# Design review: a minibinder against a Spirosomataceae response regulator

The binder covers a surface of this Spirosomataceae response regulator where hydrophobic side chains from a strand and the last helix lie beside exposed backbone and an arginine-bearing loop. Every change in binding described here, like every structure, is a computed prediction rather than an observation.

Target sequence, possibly one domain of the protein: MNKAITILICDDDEDDVYLLKSVMEECGIKNPIVYAKNGLEAIANLNSPALQNKIGLVLLDLNMPKMDGREVLKAVKSDGLLRRIPIVILTTSSASEDIDNCYSMGANCFITKPASYENFNDTVKTLLKFWTQLSRLPVGAN

Starting 72-residue minibinder: SAIREDIALLDEDVTSLKKLIAEQAKEKGMSEEEAEEEARYQLRLALRNMMPLLMEEYPDEELEAFFSARLS

The two are predicted to dock like this:
């Protein structure tokens, strides 16, 4: 139903992906999750007919092999159909240039991954609460 | 009245996001004052990109006012 939006996680760090899924389970988030380990897989999923119009949130790391997250962000926000999907950057970078460039390219949020598990857990809970509640606003409904 | 309740929840969530950004800035070594300024800056950028997404789907004067007040 409304909580059926698919969350695309784009991150080549399997430990971070495991932690993200663990936090989602703790929060009771049951949304389908699709994983992409690089930018090419991210774009393939976003263009997949099976997932078309189902992906409603992207958690995007910047530093990925092949096609990195900056290129994914630019491609998504330049596409007339995909640009409406919220893109949340979740990455180890805290560089001001990355923050400014991502927002200028249309990122909807930029969050640096905390080093500690407890802070990572709290960060992900805050992001997911915000973005899953946002999808329930009138803009996401019928 | 339903839209006003949704806006109140959105305001709570925006406040939580700002607090998260400020705490990350302090962890990087910013002072309390610097962290607040950084959080205000980044939140404004996030809201600037979020507003057109919401207004395209649900053009509502109260929702627009919510964003405008926080972007000015």

The binder's first helix lays Leu10, Leu17 and Leu20 along target Phe130, Leu134, Cys109, Ile111 and Thr123. Its second helix crosses target Tyr103 and Trp131, then ends in glutamates that pair with target Arg83 and Arg84. All edits are to the binder, and each variant is built on and compared with the best design so far.

## p.Leu45Val

The edit p.Leu45Val is predicted to be deleterious and is dropped. Binder Leu45, in the second helix, rests against target Tyr103. The variant cannot be placed reliably, so the cause is uncertain, but valine has less reach and favors helices less.

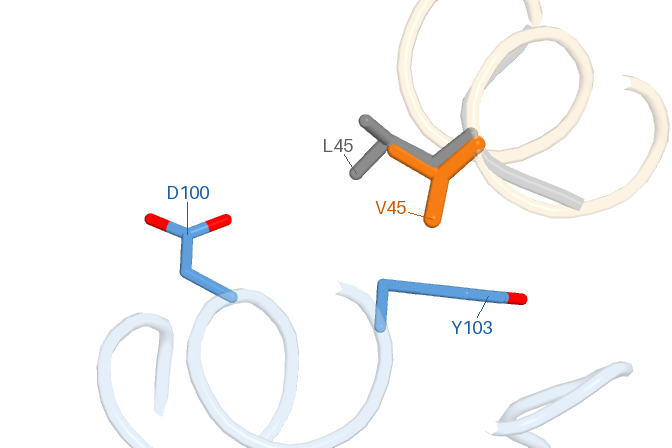
Close-up of p.Leu45Val overlaid on the earlier pose near target Asp100 and Tyr103, with the old side chain gray, the new one orange and target residues blue. Here and below, any dashes link polar atoms that lie close in one sampled model; the discussion ignores those that don't recur across predictions.

## p.Gln24Val/p.Glu56Tyr/p.Glu57Gly

Together, these edits are predicted to be strongly deleterious, leaving the starting design in place. Binder Gln24 hydrogen-bonds to the backbone of target Thr112, while the glutamates form salt bridges at target Arg83 and Arg84. No dependable pose emerges for the variant; losing these polar groups is a plausible cause.

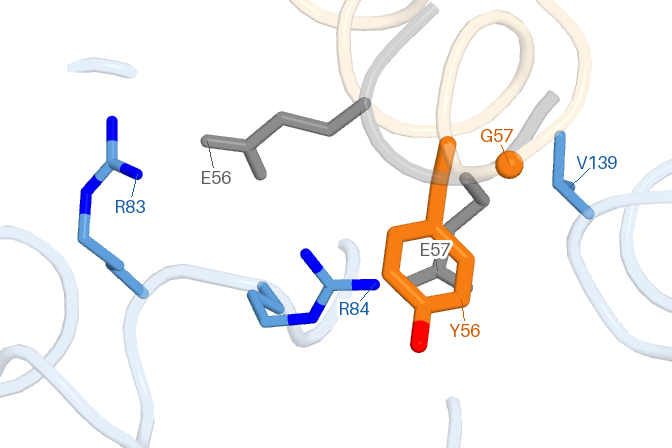
The edits p.Glu56Tyr/p.Glu57Gly overlaid on the earlier pose, beside target Arg83, Arg84 and Val139.

## p.Asp13Ser/p.Ala46Ser/p.Leu53Phe

This combination is predicted to be beneficial and becomes the best design so far. Binder residue 13, in the first helix, gives up a salt bridge with target Lys129 but stays against Phe130. In the binder's second helix, Ser46 trades contact with target Tyr103 for a hydrogen bond to the Asn108 backbone, and binder Phe53 reaches target Arg83 as well as Arg84. No single edit can be credited.

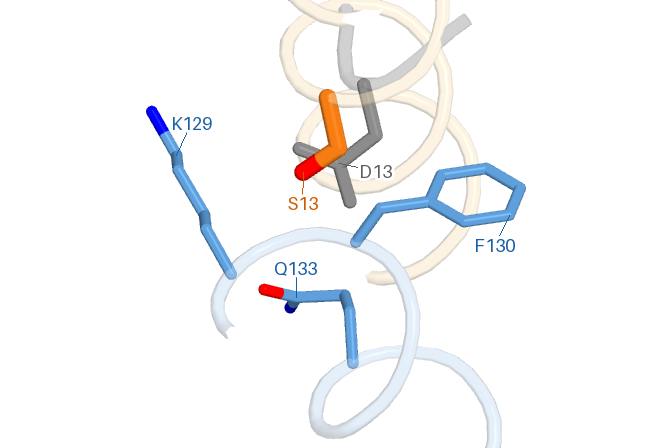
The edit p.Asp13Ser beside target Lys129, Phe130 and Gln133.

## p.Asp60Val

The prediction for p.Asp60Val is neutral, and it is not adopted. Neither residue at this binder loop position holds a lasting contact with the target, which may explain the indifference despite some shifts elsewhere.

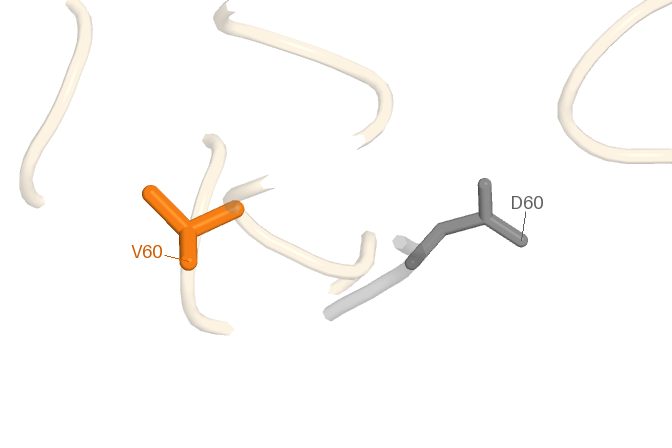
The edit p.Asp60Val, with the old binder overlaid on the new pose and no target residue near enough to draw.

## p.Phe53Ile

The edit p.Phe53Ile is predicted to be beneficial and is carried forward. Phenylalanine lies against target Arg83 and Arg84, whereas isoleucine only grazes them, along with Lys77 and Asn108. Elsewhere some contacts go, but binder Ser46 gains target Tyr103 and binder Leu54 regains target Leu134. The smaller side chain may let the second helix settle better.

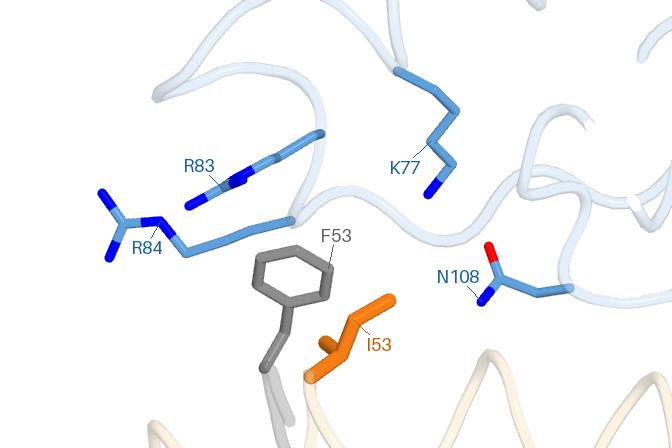
The edit p.Phe53Ile among target Lys77, Arg83, Arg84 and Asn108.

## p.Leu10Ala/p.Ile53Val/p.Glu57Asp

Shortening these side chains is predicted to be strongly deleterious, and none is kept. Binder Leu10 sits against target Phe130, which alanine merely brushes. Binder Val53 and Asp57 both engage target Arg84 more than their predecessors, the aspartate through a salt bridge. Lost hydrophobic burial in the first helix may outweigh that, though the edits are not separated.

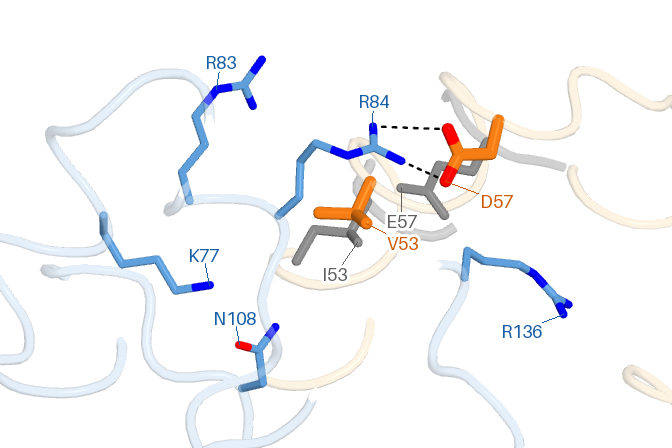
The edits p.Ile53Val/p.Glu57Asp near target Arg83, Arg84, Asn108 and Arg136.

## p.Asn49Phe/p.Glu56Val

A strongly deleterious effect is predicted for this pair, which is discarded. Binder Asn49 hydrogen-bonds to the backbone of target Tyr103 and Ala107, while binder Glu56 only skims target Arg84. The variant's placement is uncertain, but a phenyl ring cannot replace the amide's hydrogen bonds, making position 49 the likelier cause.

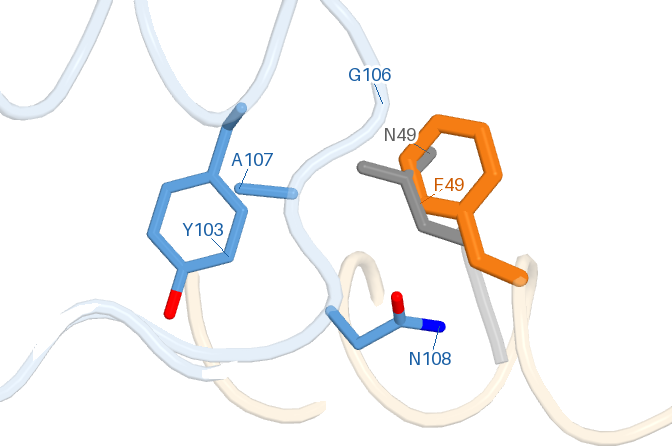
The edit p.Asn49Phe beside target Tyr103, Gly106, Ala107 and Asn108.

## p.Leu10Lys

On its own, p.Leu10Lys is predicted to be deleterious, so leucine stays. Lysine leaves target Phe130, lies along Leu134 and Leu137, and hydrogen-bonds to the Gln133 backbone. Binder Met50 also gains contacts. These additions apparently fail to pay for losing the aromatic contact and bringing a charge near hydrophobic residues.

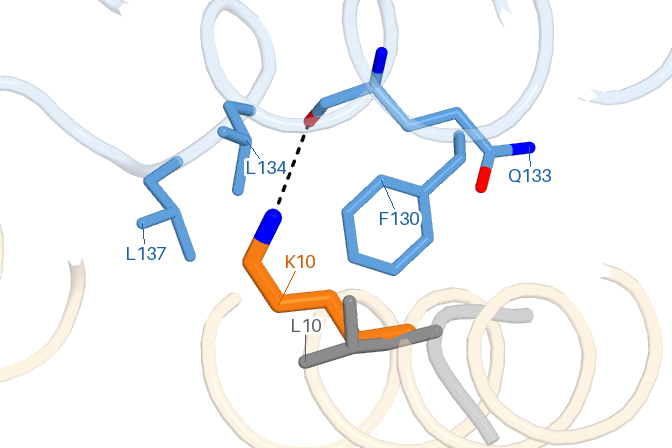
The edit p.Leu10Lys with target Phe130, Gln133, Leu134 and Leu137.

## p.Ile3Val/p.Leu20Lys/p.Ser46Thr

This variant is predicted to be strongly deleterious and is set aside. Binder residue 3 has no stable target contact in either form. Binder Lys20 gains a salt bridge with target Asp122 but loses leucine's contact with Ile111. Binder Thr46 keeps the hydrogen bond to target Asn108 and loses Tyr103. Either the new charge or threonine's extra bulk could be responsible.

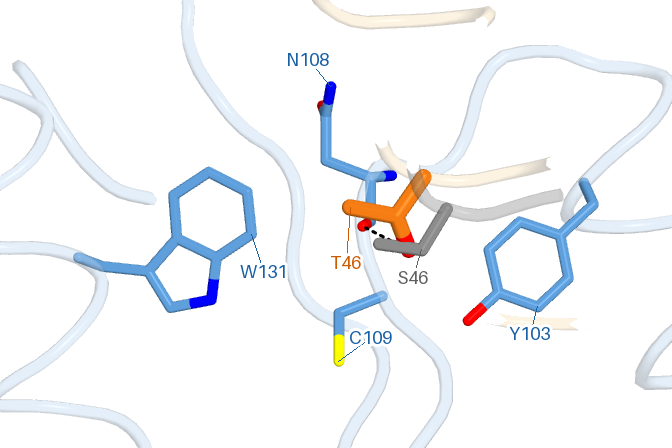
The edit p.Ser46Thr near target Tyr103, Asn108, Cys109 and Trp131.

## p.Leu20Ile/p.Ser46Pro/p.Glu56Val

These edits are predicted to be strongly deleterious and are not retained. Beforehand, binder Leu20 contacts target Ile111 and Thr123, binder Ser46 bonds to the target's Asn108 backbone, and binder Glu56 is marginal. There is no trustworthy pose to compare. Proline lacks both a hydroxyl and a backbone NH, and may distort the second helix.

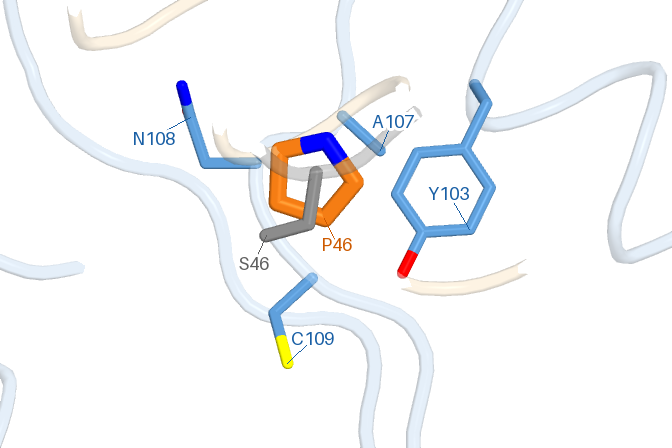
The edit p.Ser46Pro overlaid on the earlier pose, with target Tyr103, Ala107, Asn108 and Cys109.

## p.Gln24Trp/p.Leu54Phe

Introducing these aromatics is predicted to be strongly deleterious, and neither is kept. Binder Trp24 touches target Ser94 and Thr112 but loses glutamine's hydrogen bond to the Thr112 backbone. Binder Phe54 keeps target Leu134 and adds Leu137. The wider coverage may not offset the lost bond or the cost of fitting larger side chains.

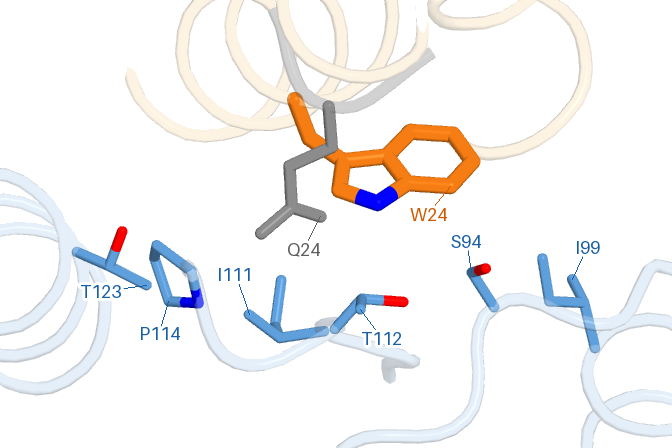
The edit p.Gln24Trp near target Ser94, Ile99, Ile111 and Thr112.

## p.Leu20Val/p.Gln42Gly/p.Tyr58Trp

The prediction for this set is strongly deleterious, so the best design so far stands. Binder Val20 contacts target Thr123 and Thr126 but no longer Ile111, and binder Gly42 gives up glutamine's contact with target Ile99. In the binder's loop, Trp58 adds target Pro138 to Leu137. Thinner packing along the helices may dominate.

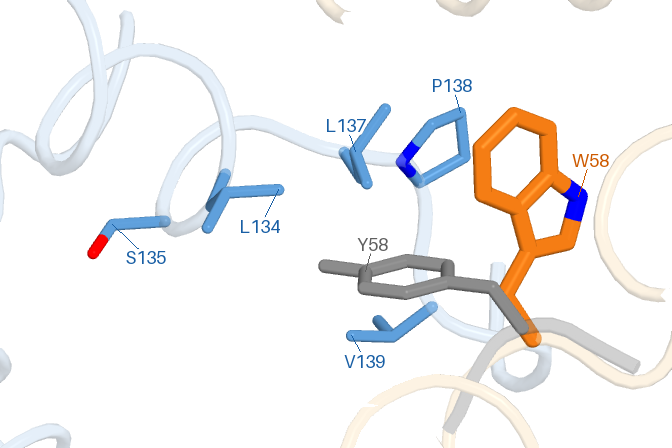
The edit p.Tyr58Trp beside target Leu134, Leu137, Pro138 and Val139.

## p.Leu17Ile/p.Met50Ile/p.Leu63Glu

Combined, these edits are predicted to be strongly deleterious and are dropped. Binder residue 17 shifts from target Cys109 to Thr126, Leu127 and Phe130. Binder residue 50 keeps target Trp131 but swaps Phe130 for Asn108, and position 63, in the binder's third helix, has no lasting target contact either way. Isoleucine branches close to the backbone and may fit this hydrophobic patch poorly.

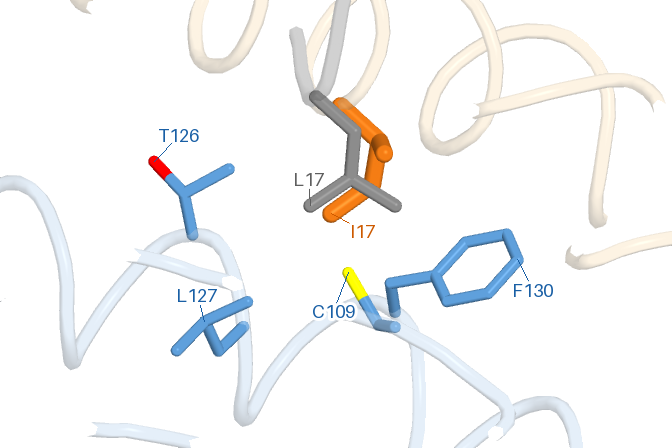
The edit p.Leu17Ile among target Cys109, Thr126, Leu127 and Phe130.

## p.Val14Ala/p.Ser46Gly

Trimming these side chains is predicted to be beneficial, and both edits are carried forward. Binder Ala14 settles against target Phe130, which valine only grazes. Binder Gly46 loses serine's contact with target Tyr103 and hydrogen-bonds to Asn108 through its own backbone. Binder Ser13 gains target Lys129 and Gln133, although binder Tyr41 and Met50 lose contacts. Less bulk at either site may allow a closer approach.

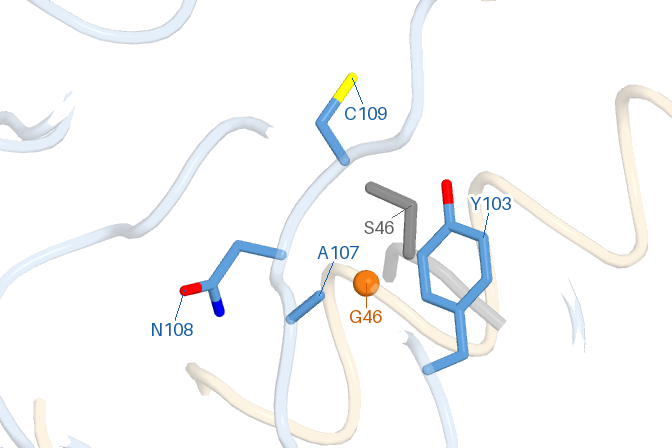
The edit p.Ser46Gly beside target Tyr103, Ala107, Asn108 and Cys109.

## p.Ser13Asn/p.Leu63Phe

This pair is predicted to be deleterious and is not adopted. The edited positions' contacts do not explain it: binder residue 13 keeps target Lys129, Phe130 and Gln133, and binder residue 63 keeps target Leu137. Indirect changes may matter, including a lost salt bridge between binder Asp6 and target Arg136 and lost contact between binder Phe66 and target Phe130.

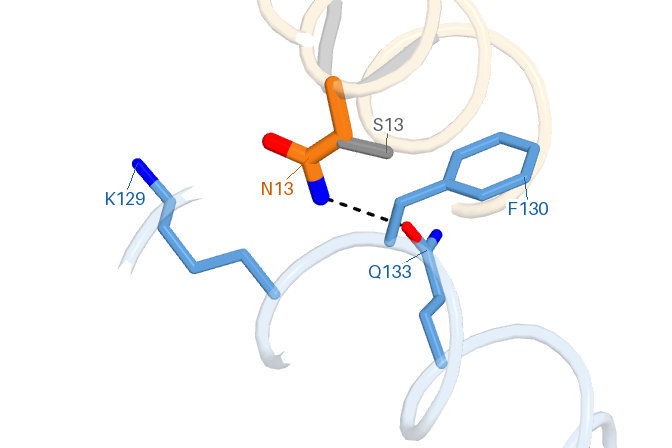
The edit p.Ser13Asn with target Lys129, Phe130 and Gln133.

## p.Leu9Glu/p.Asp60Ser

A beneficial effect is predicted for this pair, which becomes the best design so far. Binder residue 9, in the first helix, brushes target Gln133 and, as glutamate, also Arg136. Binder residue 60 still has no stable partner. The contacts give no clear explanation, though an acid near arginine may help, as may a new contact between binder Leu47 and target Trp131.

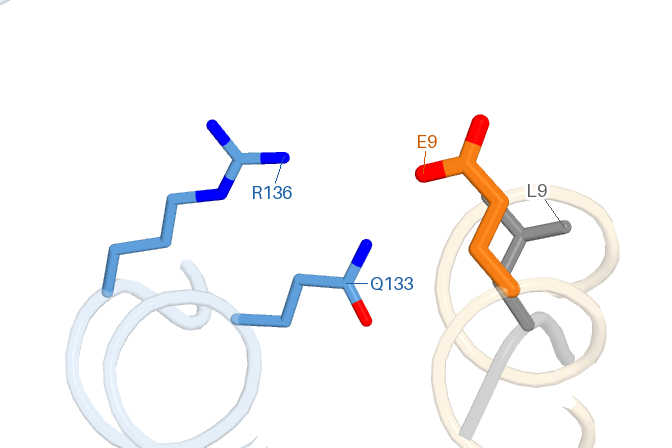
The edit p.Leu9Glu near target Gln133 and Arg136.

## p.Glu9Ser/p.Leu45Pro

These edits are predicted to be strongly deleterious and are discarded. Binder Ser9 skims only target Gln133, while binder Pro45 retains the contact with target Tyr103. Farther away, binder Leu17 loses target Cys109 and Trp131, and binder Leu20 loses target Ile111. Proline may bend the second helix and shift how the first one sits.

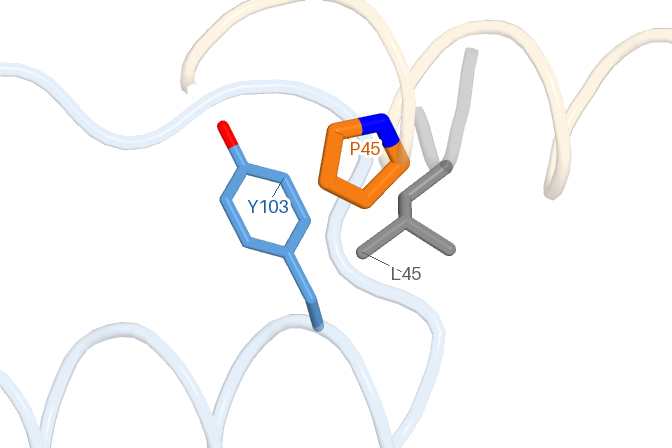
The edit p.Leu45Pro beside target Tyr103.

## p.Leu45Lys/p.Arg48Ile/p.Glu57Phe

This variant is predicted to be strongly deleterious and is not kept. Binder Lys45 still lies against target Tyr103, while binder Ile48 loses arginine's faint contact with that residue. Binder Phe57 touches target Arg84 but cannot form glutamate's salt bridge. That loss is a plausible contributor, though it is not isolated.

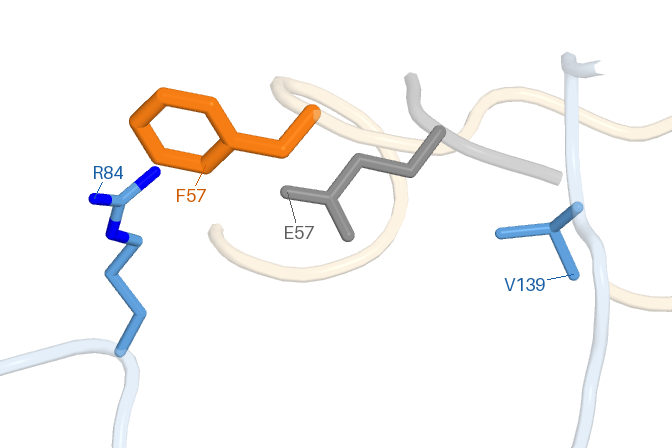
The edit p.Glu57Phe near target Arg84 and Val139.

## The resulting design

The overall best carries p.Leu9Glu/p.Asp13Ser/p.Val14Ala/p.Ala46Gly/p.Leu53Ile/p.Asp60Ser. Relative to the start, this set is predicted to be strongly beneficial, and its interface is modelled with confidence.

Final sequence: SAIREDIAELDESATSLKKLIAEQAKEKGMSEEEAEEEARYQLRLGLRNMMPILMEEYPSEELEAFFSARLS

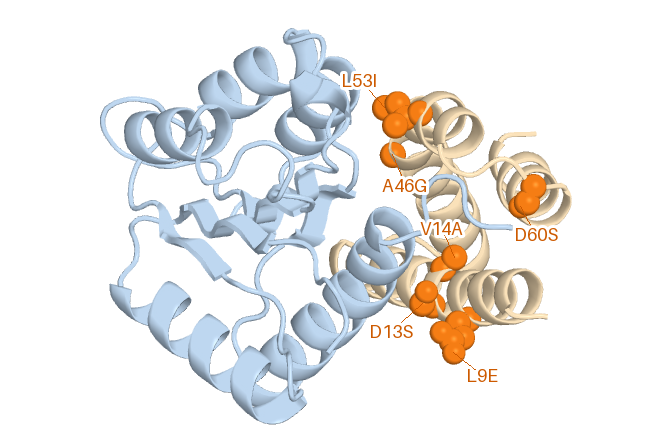
The whole final complex, with the target pale blue, the binder pale orange and side chains that differ from the start as orange spheres.

## What this target wants from a binder

The predictions favor leucines at binder positions 10, 17 and 20, covering the target from Phe130 and Leu134 to Cys109 and Ile111. Binder Leu45 suits target Tyr103, and binder Leu47, Met50 and Leu54 extend the hydrophobic face around target Trp131 and Leu134. Beside target Arg84, isoleucine is preferred to phenylalanine at binder position 53.

Small residues are favored at binder positions 13 and 14, over target Phe130, and at 46, against target Asn108. The favored designs also keep polar side chains: binder Gln24 for the target's Thr112 backbone, binder Glu57 for target Arg84, and binder Asn49, although its hydrogen bonds are not evident in the final model. Of these preferences, only those at 10, 45 and 53 rest on single edits; the rest are inferred from combinations or modelled contacts.

The predictions argue against proline in the second helix, lysine or beta-branched residues in place of leucine at the tested sites among 10, 17, 20 and 45, and aromatics in place of the polar anchors. They favor close fit with matched polar groups over simply touching more of the target.